The site considered here, on a DUF1858 domain-containing protein from a Nitrospirota bacterium, poses a problem of mixed chemistry. Its helices and loops place nonpolar side chains among acidic and basic ones, and a binder that covers the former must also accommodate the latter. The binder is an antibody Fv. All structures and outcomes come from computation, and none has been tested by experiment.

The target sequence is: MLYNMPVPDGINADTKVSTLFREYPETIDYLLSLGLCECKDTIVMALKEVAKEKGMDLDKLLREVKSRVR

The starting design is: VH: DVQLQQSGAELVRPGASVKLSCKASGYDFTSFPMHWVKQTPVHGLEWIGAIYPGSGISAYSQKFKGKATKTADKSSSTAYMELRSLTSEDSAVYYCTIRNLRIGGLDYWGQGTLVTVSS VL: DIVMTQSPKSMSMSVGERVTLSCKASENNIYGVSWYQQKPEQSPKLLIYGDSNRYTGVPDRFTGSGSATDFTLTLSSVQAEDLADYYCGQGGVLSATFGAGTKLELK

A model of the two together, with the target as the first chain:
């Protein structure tokens, strides 16, 4: 069995946008709808920073992202 | 068993419009972006644009803004691309293709649709 | 936009020769460089992704290498069935760009 668990224990407040783009492609459509992009300044942000930047409730952001990952 | 089945060849007059289709099967159509690529002998492969079929979020190459419009129909798992105001420069083979975002490559391609614009 | 510059435009080779194709990128993205093979009247096929990883079913005579902005595709021993157009590319979720291609022909 090849090693295939690159993000241990799933998605949390510290998960980077780049991790979501690279390893959880099911979330990308939602991230784009928030106005996020593959730009250098954005891909280094953690989800807690995204919530602050976009004025969003972090718990809601996490639920929306997690709901797209089976 | 991912498959992209494109619509048949088109022979059209200058100034007309054409709408190409790409029917997808074997994967979750709404979860991955569909890309469109033009190919001519002179320019090789040229990216036209892409669309997320779920949300409709899309992007176009600057060259093809105003020329191409992409849509998607979730219920039939079919992507569309309309080319308008056709000229001989639009004669090409047009591909739909899927980017596999886990690896980054365009790993599934339709068979291509030949569009010939002639007087 | 990322610009991909391929060289040479074409080359003629004998079966069994070692071939190196060049691709220079104006910048990188997080997905890396891919290489595509296109035989006459066929759709492109993915050969290499993420700079150096072979796609499923690609023979090990194909090697992708390079970093930063300079990338190569090497065929260690060209076979008759390898005669095709080769494109490098980059892109992301809603973007893509391709080099102009290299035509590999048999002498």
């Amino acid at each position: 069995m090849l090693y295939n668990m690159p993000v241990p224990d799933g998605i949390n407040a510290d998960t980077k946008v780049s991790t979501l783009f690279r390893e959880y492609p099911e979330t990308i459509d939602y991230l784009l709808s928030l106005g996020l992009c593959e730009c250098k300044d954005t891909i280094v942000m953690a989800l807690k920073e995204v919530a602050k930047e976009k004025g969003m409730d972090l718990d809601k952001l996490l639920r929306e992202v997690k709901s797209r990952v089976r | 068993d991912v498959q992209l089945q494109q619509s048949g060849a088109e022979l059209v007059r200058p100034g007309a419009s054409v709408k190409l289709s790409c029917k997808a099967s074997g994967y979750d159509f709404t979860s991955f972006p569909m890309h469109w690529v033009k190919q001519t002998p002179v320019h090789g492969l040229e990216w036209i644009g892409a669309i997320y079929p779920g949300s409709g979020i899309s992007a176009y190459s600057q060259k093809f803004k105003g020329k191409a419009t992409k849509t998607a129909d979730k219920s039939s798992s079919t992507a569309y691309m309309e080319l308008r105001s056709l000229t001989s420069e639009d004669s090409a083979v047009y591909y739909c293709t899927i980017r596999n975002l886990r690896i980054g490559g365009l790993d599934y391609w339709g068979q291509g649709t030949l569009v010939t614009v002639s007087s | 936009d990322i610009v991909m510059t391929q060289s040479p435009k074409s080359m003629s080779m004998s079966v069994g020769e070692r071939v190196t194709l060049s691709c220079k990128a104006s910048e990188n993205n997080i997905y890396g460089v891919s290489w595509y093979q296109q035989k006459p009247e066929q759709s492109p096929k993915l050969l290499i992704y993420g700079d150096s990883n072979r796609y499923t079913g690609v023979p090990d005579r194909f090697t992708g290498s390079g970093s930063a902005t300079d990338f190569t595709l090497t065929l260690s021993s060209v076979q008759a069935e390898d005669l095709a157009d080769y494109y490098c590319g980059q892109g992301g979720v809603l973007s893509a760009t391709f080099g102009a291609g290299t035509k590999l022909e048999l002498k």

Heavy- and light-chain residues carry the prefixes H: and L:, and target residues carry none. Numbering is sequential along each chain and follows no antibody convention. Each design is built on, and compared with, the best so far, called the reference.

The first design is H:F32D/H:Y52F/L:I30F. H:F32 in CDR-H1 has no stable target contact, H:Y52 in CDR-H2 packs against I28, D29 and L32, and L:I30 in CDR-L1 hydrogen-bonds to R22 through its backbone. The variant has higher predicted affinity and becomes the reference. H:D32 stays clear of the target, H:F52 keeps the tyrosine's partners, and L:F30 lies against S18, F21 and R22. The added aromatic packing may outweigh the loss of hydrogen bonds to R22, E23 and E38, although no substitution can be credited individually.

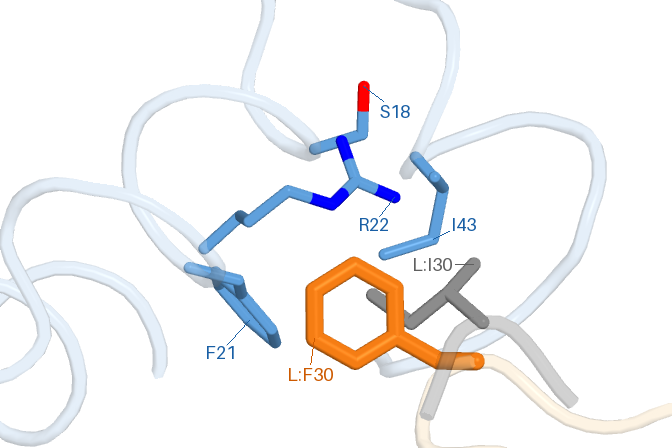
L:I30F beside S18, F21, R22 and I43, with the old side chain gray, the new one orange and target residues blue. In every panel, a dashed line is a polar contact in that particular model; only those that persist from model to model count as bonds in the text.

L:G91E places an acid in CDR-L3, where the glycine has no lasting contact with the target. Taken on its own, it appears binding-neutral in the prediction, and the reference stands. The glutamate finds no partner either, and contacts gained by H:L101 with P25 and L:Y31 with E38 bring no evident benefit.

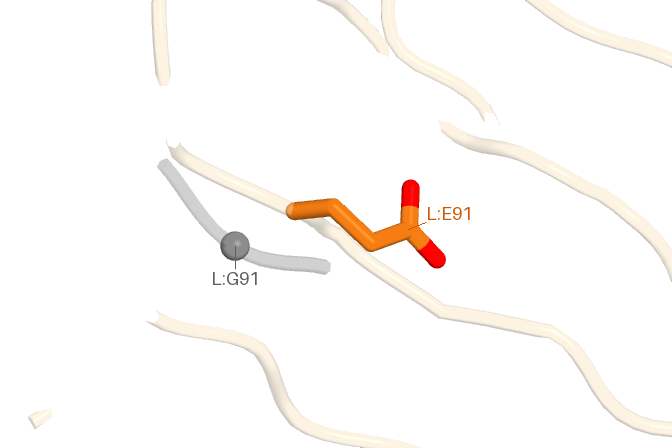
L:G91E, with no target residue near enough to draw.

H:S55T adds a methyl group to a CDR-H2 serine that hydrogen-bonds to D29 through both backbone and side chain. The substitution is predicted to weaken binding. Threonine packs against D29 and retains the side-chain bond but loses the backbone bond, which suggests that branching disturbs a close fit around the carboxylate.

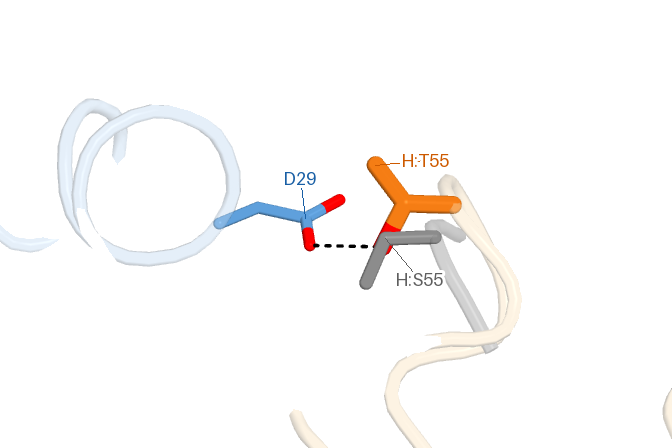
H:S55T beside D29.

H:S55G removes the same serine's side chain, and with it the hydroxyl offered to D29. Predicted affinity is lower than that of the reference. Glycine holds no steady contact, the binder shifts, and H:I57 leaves S33. Together, the two variants suggest that serine's paired bonding to D29 helps to position this loop.

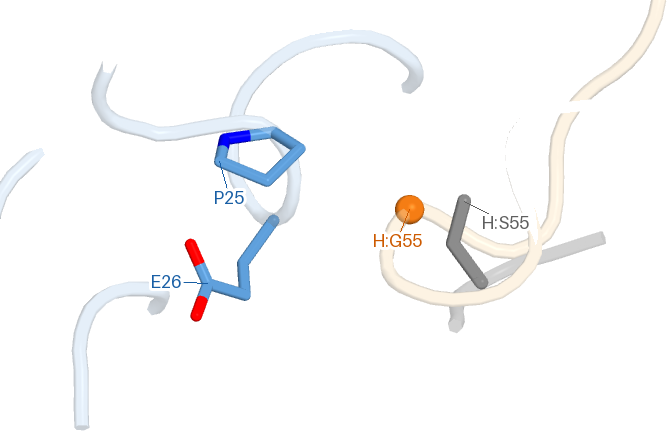
H:S55G with P25 and E26, the old binder superimposed on the new pose.

L:F30L/L:L94P alters the ring that covers S18, F21 and R22, together with a CDR-L3 leucine resting on L32. Taken as a pair, the substitutions appear to disfavor binding strongly in the model. No reliable bound arrangement emerges. Leucine may cover less surface than the ring, and proline may distort CDR-L3, but the two effects cannot be separated.

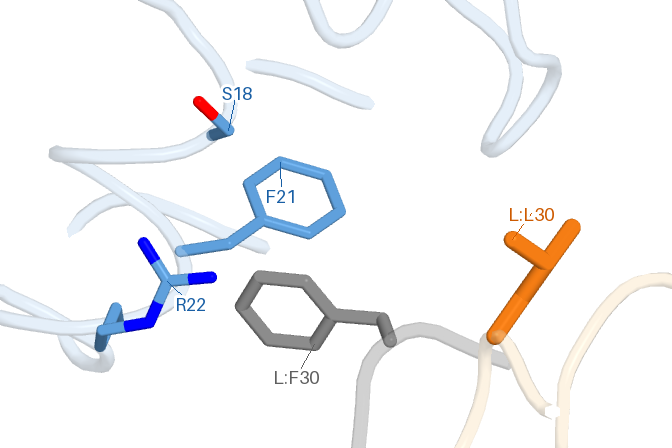
L:F30L with S18, F21 and R22, the variant superimposed on the earlier pose.

H:D28N/L:V33P changes one residue in CDR-H1 and one in CDR-L1, neither in stable contact with the target. The pair is predicted to strengthen binding and is carried into the new reference. The new residues also stay off the target, so contacts do not explain the gain. Removal of a charge or stiffening of CDR-L1 might contribute.

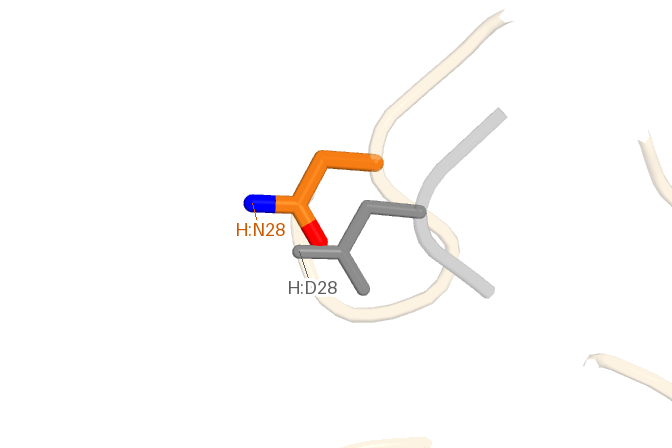
H:D28N, with no target residue within drawing range.

In CDR-H3, H:L101M/H:R102V replaces a leucine packed against I28 and an arginine packed against P25. The variant has far lower predicted affinity, and its position on the target is uncertain. Methionine is more flexible than leucine and valine much shorter than arginine, so either might loosen the loop's fit against this helical surface.

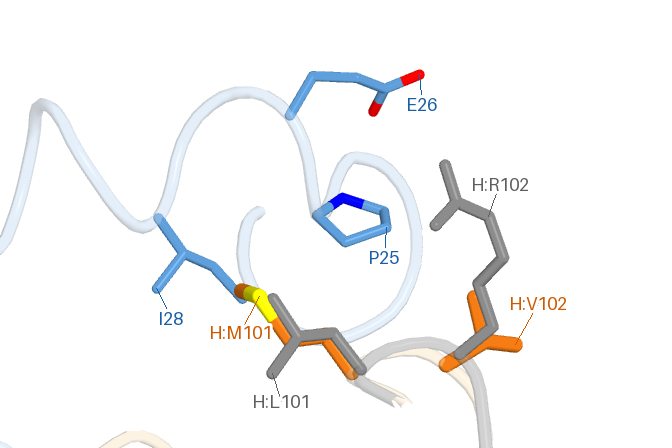
H:L101M/H:R102V with P25, E26 and I28, the variant overlaid on the earlier pose.

H:F52Y/H:L101I/L:V93N changes three residues that meet at I28. H:F52 also touches D29 and L32, while L:V93 in CDR-L3 contacts F21, L32 and E38 and hydrogen-bonds to E38 through its backbone. In combination, they appear strongly unfavorable to computed binding, and no dependable pose is found. Tyrosine was accommodated in the starting design, so suspicion falls more on the polar asparagine in a largely nonpolar setting, or on the altered branching of isoleucine.

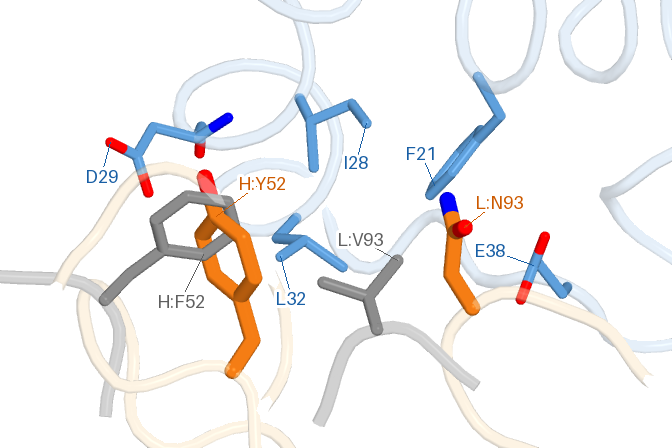
L:V93N and H:F52Y among F21, I28, D29, L32 and E38.

H:F52K/H:S55N replaces both the ring over I28, D29 and L32 and the serine bonded to D29. These substitutions are predicted to weaken binding greatly, and the complex cannot be modelled with confidence. Lysine could in principle pair with D29, but it is probably a poor cover for I28 and L32, and asparagine may not reproduce the serine's geometry.

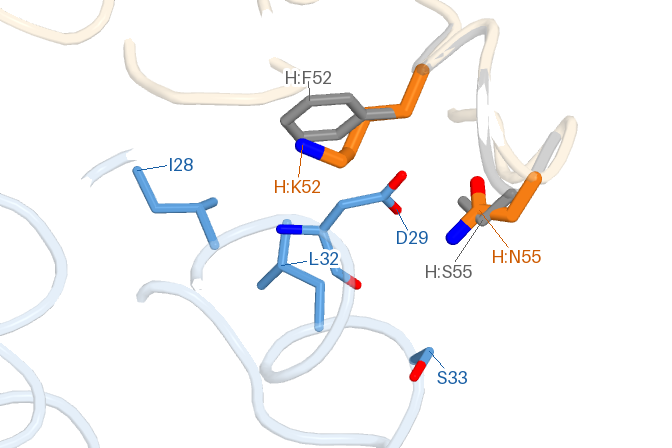
H:F52K/H:S55N with I28, D29, L32 and S33, the variant placed on the earlier pose.

H:R99F exchanges a charged CDR-H3 residue, without steady target contact, for an aromatic one. Predicted affinity is far higher, and this design becomes the reference. The phenylalanine makes no stable contact itself. However, L:F30 gains a backbone hydrogen bond to R22, and both L:F30 and L:Y31 now pack against E38, while L:V93 leaves L32. The effect is presumably indirect, perhaps through better packing within the antibody that settles the neighboring loops.

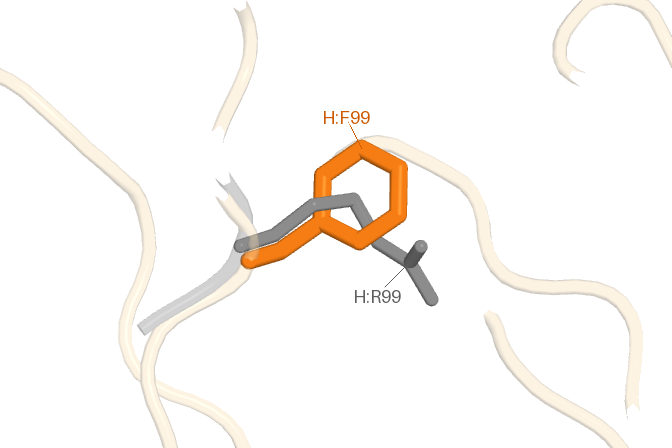
H:R99F, with no target residue close enough to show.

H:I57R/L:F30V changes a CDR-H2 isoleucine lying on L32 and S33, and the phenylalanine that now spans S18, F21, R22, E38 and I43. Taken together, they appear to disfavor binding strongly in the calculation. H:R57 keeps its predecessor's contacts and forms a salt bridge with D29, and L:S95 gains a hydrogen bond to E38. Yet D29 loses the H:S55 backbone bond and its packing with H:F52, while L:V30 loses F21 and the backbone bond to R22. The new polar interactions seem insufficient to repay these losses.

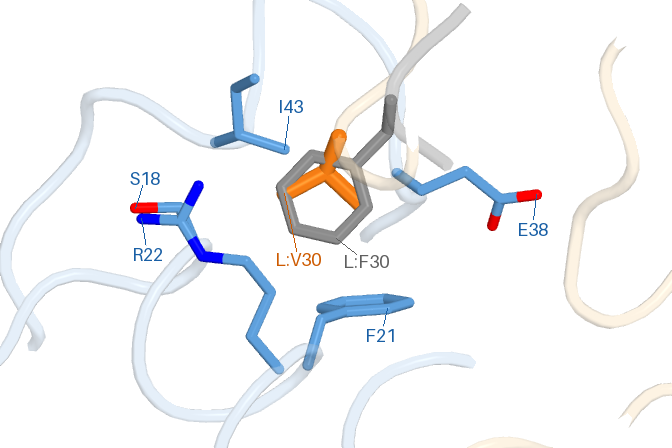
L:F30V beside S18, F21, R22, E38 and I43.

L:Y31N substitutes a small amide for the CDR-L1 tyrosine that packs against E38. It is predicted to weaken binding greatly, leaving no trustworthy pose. Because the substitution is made alone, the loss belongs to this position. The broad ring probably supports the target loop at E38 in a way that asparagine cannot.

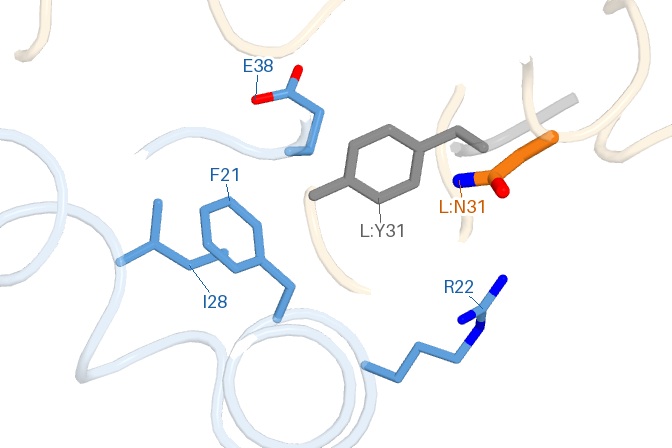
L:Y31N with F21, R22, I28 and E38, the variant overlaid on the earlier pose.

H:F52L/H:G54A/L:S95P alters the ring on I28, D29 and L32, a CDR-H2 glycine that grazes D29, and a CDR-L3 serine in marginal contact with E38. The variant has far lower predicted affinity and no well-defined binding mode. Loss of the ring may be responsible, but alanine and proline also restrict the backbone and could reshape their loops.

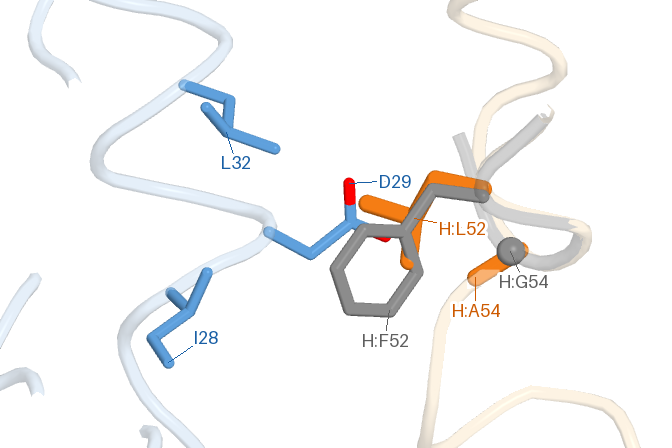
H:F52L/H:G54A with I28, D29 and L32, the variant superimposed on the earlier pose.

H:F52T/H:S55D/H:L101I replaces that ring again, along with the serine bonded to D29 and the leucine now resting on P25 and I28. As a set, these appear highly unfavorable to modelled binding, and the binder cannot be placed reliably. Threonine offers little nonpolar surface, aspartate would bring a like charge close to D29, and isoleucine changes the packing shape. Any of these could contribute.

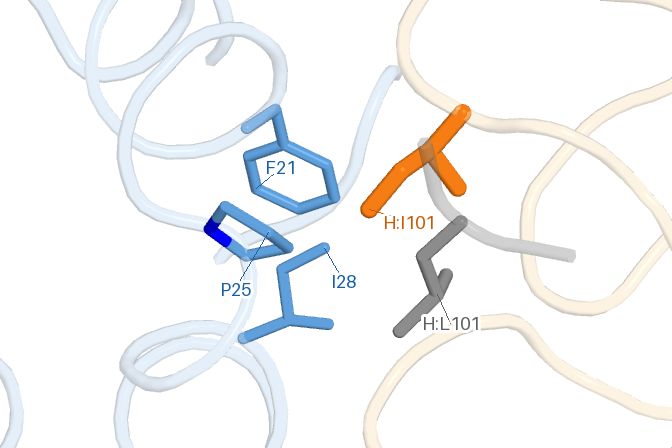
H:L101I beside F21, P25 and I28.

H:L101N/L:Y31K puts polar side chains in place of the leucine on P25 and I28 and the tyrosine on E38. The pair is predicted to weaken binding greatly. In a shifted pose, L:K31 forms a salt bridge with E38 and H:R102 another with E23, but H:N101 only brushes F21, R22, P25 and I28. L:F30 gives up S18 and F21 while gaining K40. Charge pairing again seems a poor exchange for nonpolar packing.

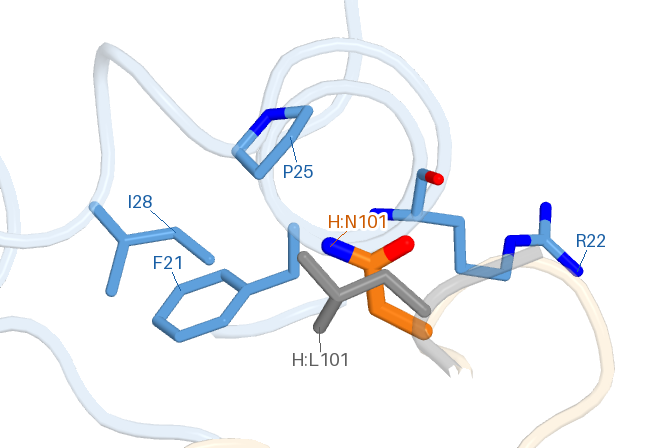
H:L101N with F21, R22, P25 and I28, the old binder overlaid on the new pose.

H:R102H/L:V93G changes an arginine now only lightly touching P25, and the valine that packs against F21, I28 and E38. Predicted affinity is far below that of the reference. H:H102 packs against P25, while L:G93 keeps the backbone bond to E38 but none of the packing. Among other rearrangements, H:S55 loses its backbone bond to D29, H:I57 leaves L32 and H:L101 leaves P25. The space vacated by valine is a plausible cause, though it is not isolated.

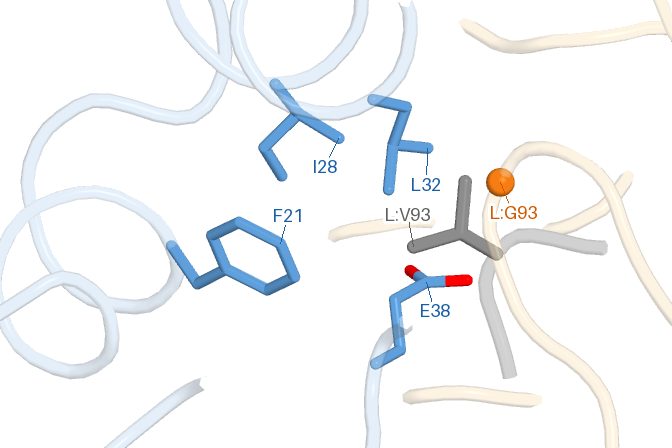
L:V93G among F21, I28, L32 and E38.

L:Y55F removes the hydroxyl from a CDR-L2 tyrosine with no stable target contact. On its own, it appears neutral for predicted binding and is not retained. The phenylalanine likewise lies outside the interface, which probably explains the indifference.

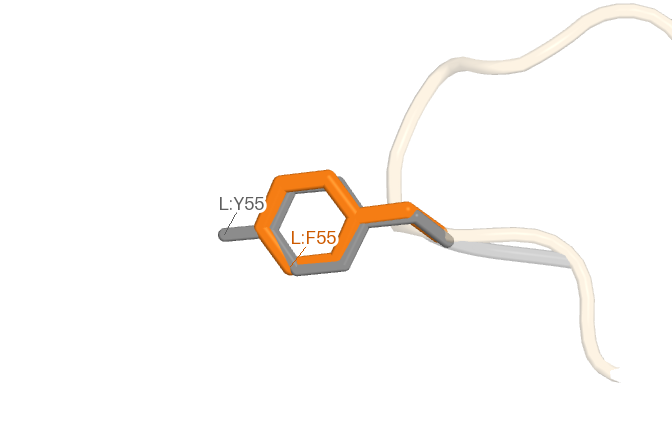
L:Y55F, with no target residue near enough to appear.

The best design overall is therefore the reference established by H:R99F, which carries H:D28N/H:F32D/H:Y52F/H:R99F/L:I30F/L:V33P. Its interface is modelled with confidence, and its predicted binding is far better than that of the starting design.

Its sequence is: VH: DVQLQQSGAELVRPGASVKLSCKASGYNFTSDPMHWVKQTPVHGLEWIGAIFPGSGISAYSQKFKGKATKTADKSSSTAYMELRSLTSEDSAVYYCTIFNLRIGGLDYWGQGTLVTVSS VL: DIVMTQSPKSMSMSVGERVTLSCKASENNFYGPSWYQQKPEQSPKLLIYGDSNRYTGVPDRFTGSGSATDFTLTLSSVQAEDLADYYCGQGGVLSATFGAGTKLELK

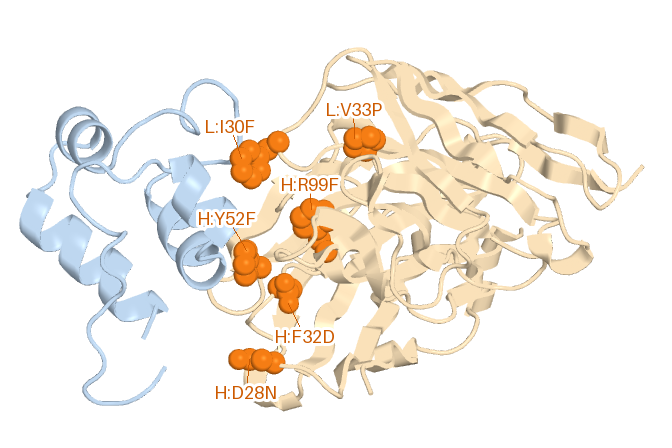
The final complex, with the target pale blue, the binder pale orange and side chains that differ from the start as orange spheres.

For this target, the predictions favor close nonpolar coverage of F21, P25, I28 and L32, supported by well-placed hydrogen bonds. That coverage comes from aromatic rings at H:52 and L:30 and aliphatic side chains at H:57, H:101, L:93 and L:94, although these preferences rest on combined substitutions. Single substitutions give firmer support for serine at H:55, bonded to D29, and tyrosine at L:31, against E38. Backbone bonds from L:F30 to R22 and L:V93 to E38, and a salt bridge from L:E27 to K40, complete the interface. Behind it, phenylalanine is strongly favored over arginine at H:99, so positions without direct contact also deserve attention. The predictions argue against shrinking the packing residues, making them polar, disturbing the serine at D29, or trading nonpolar contact for a salt bridge.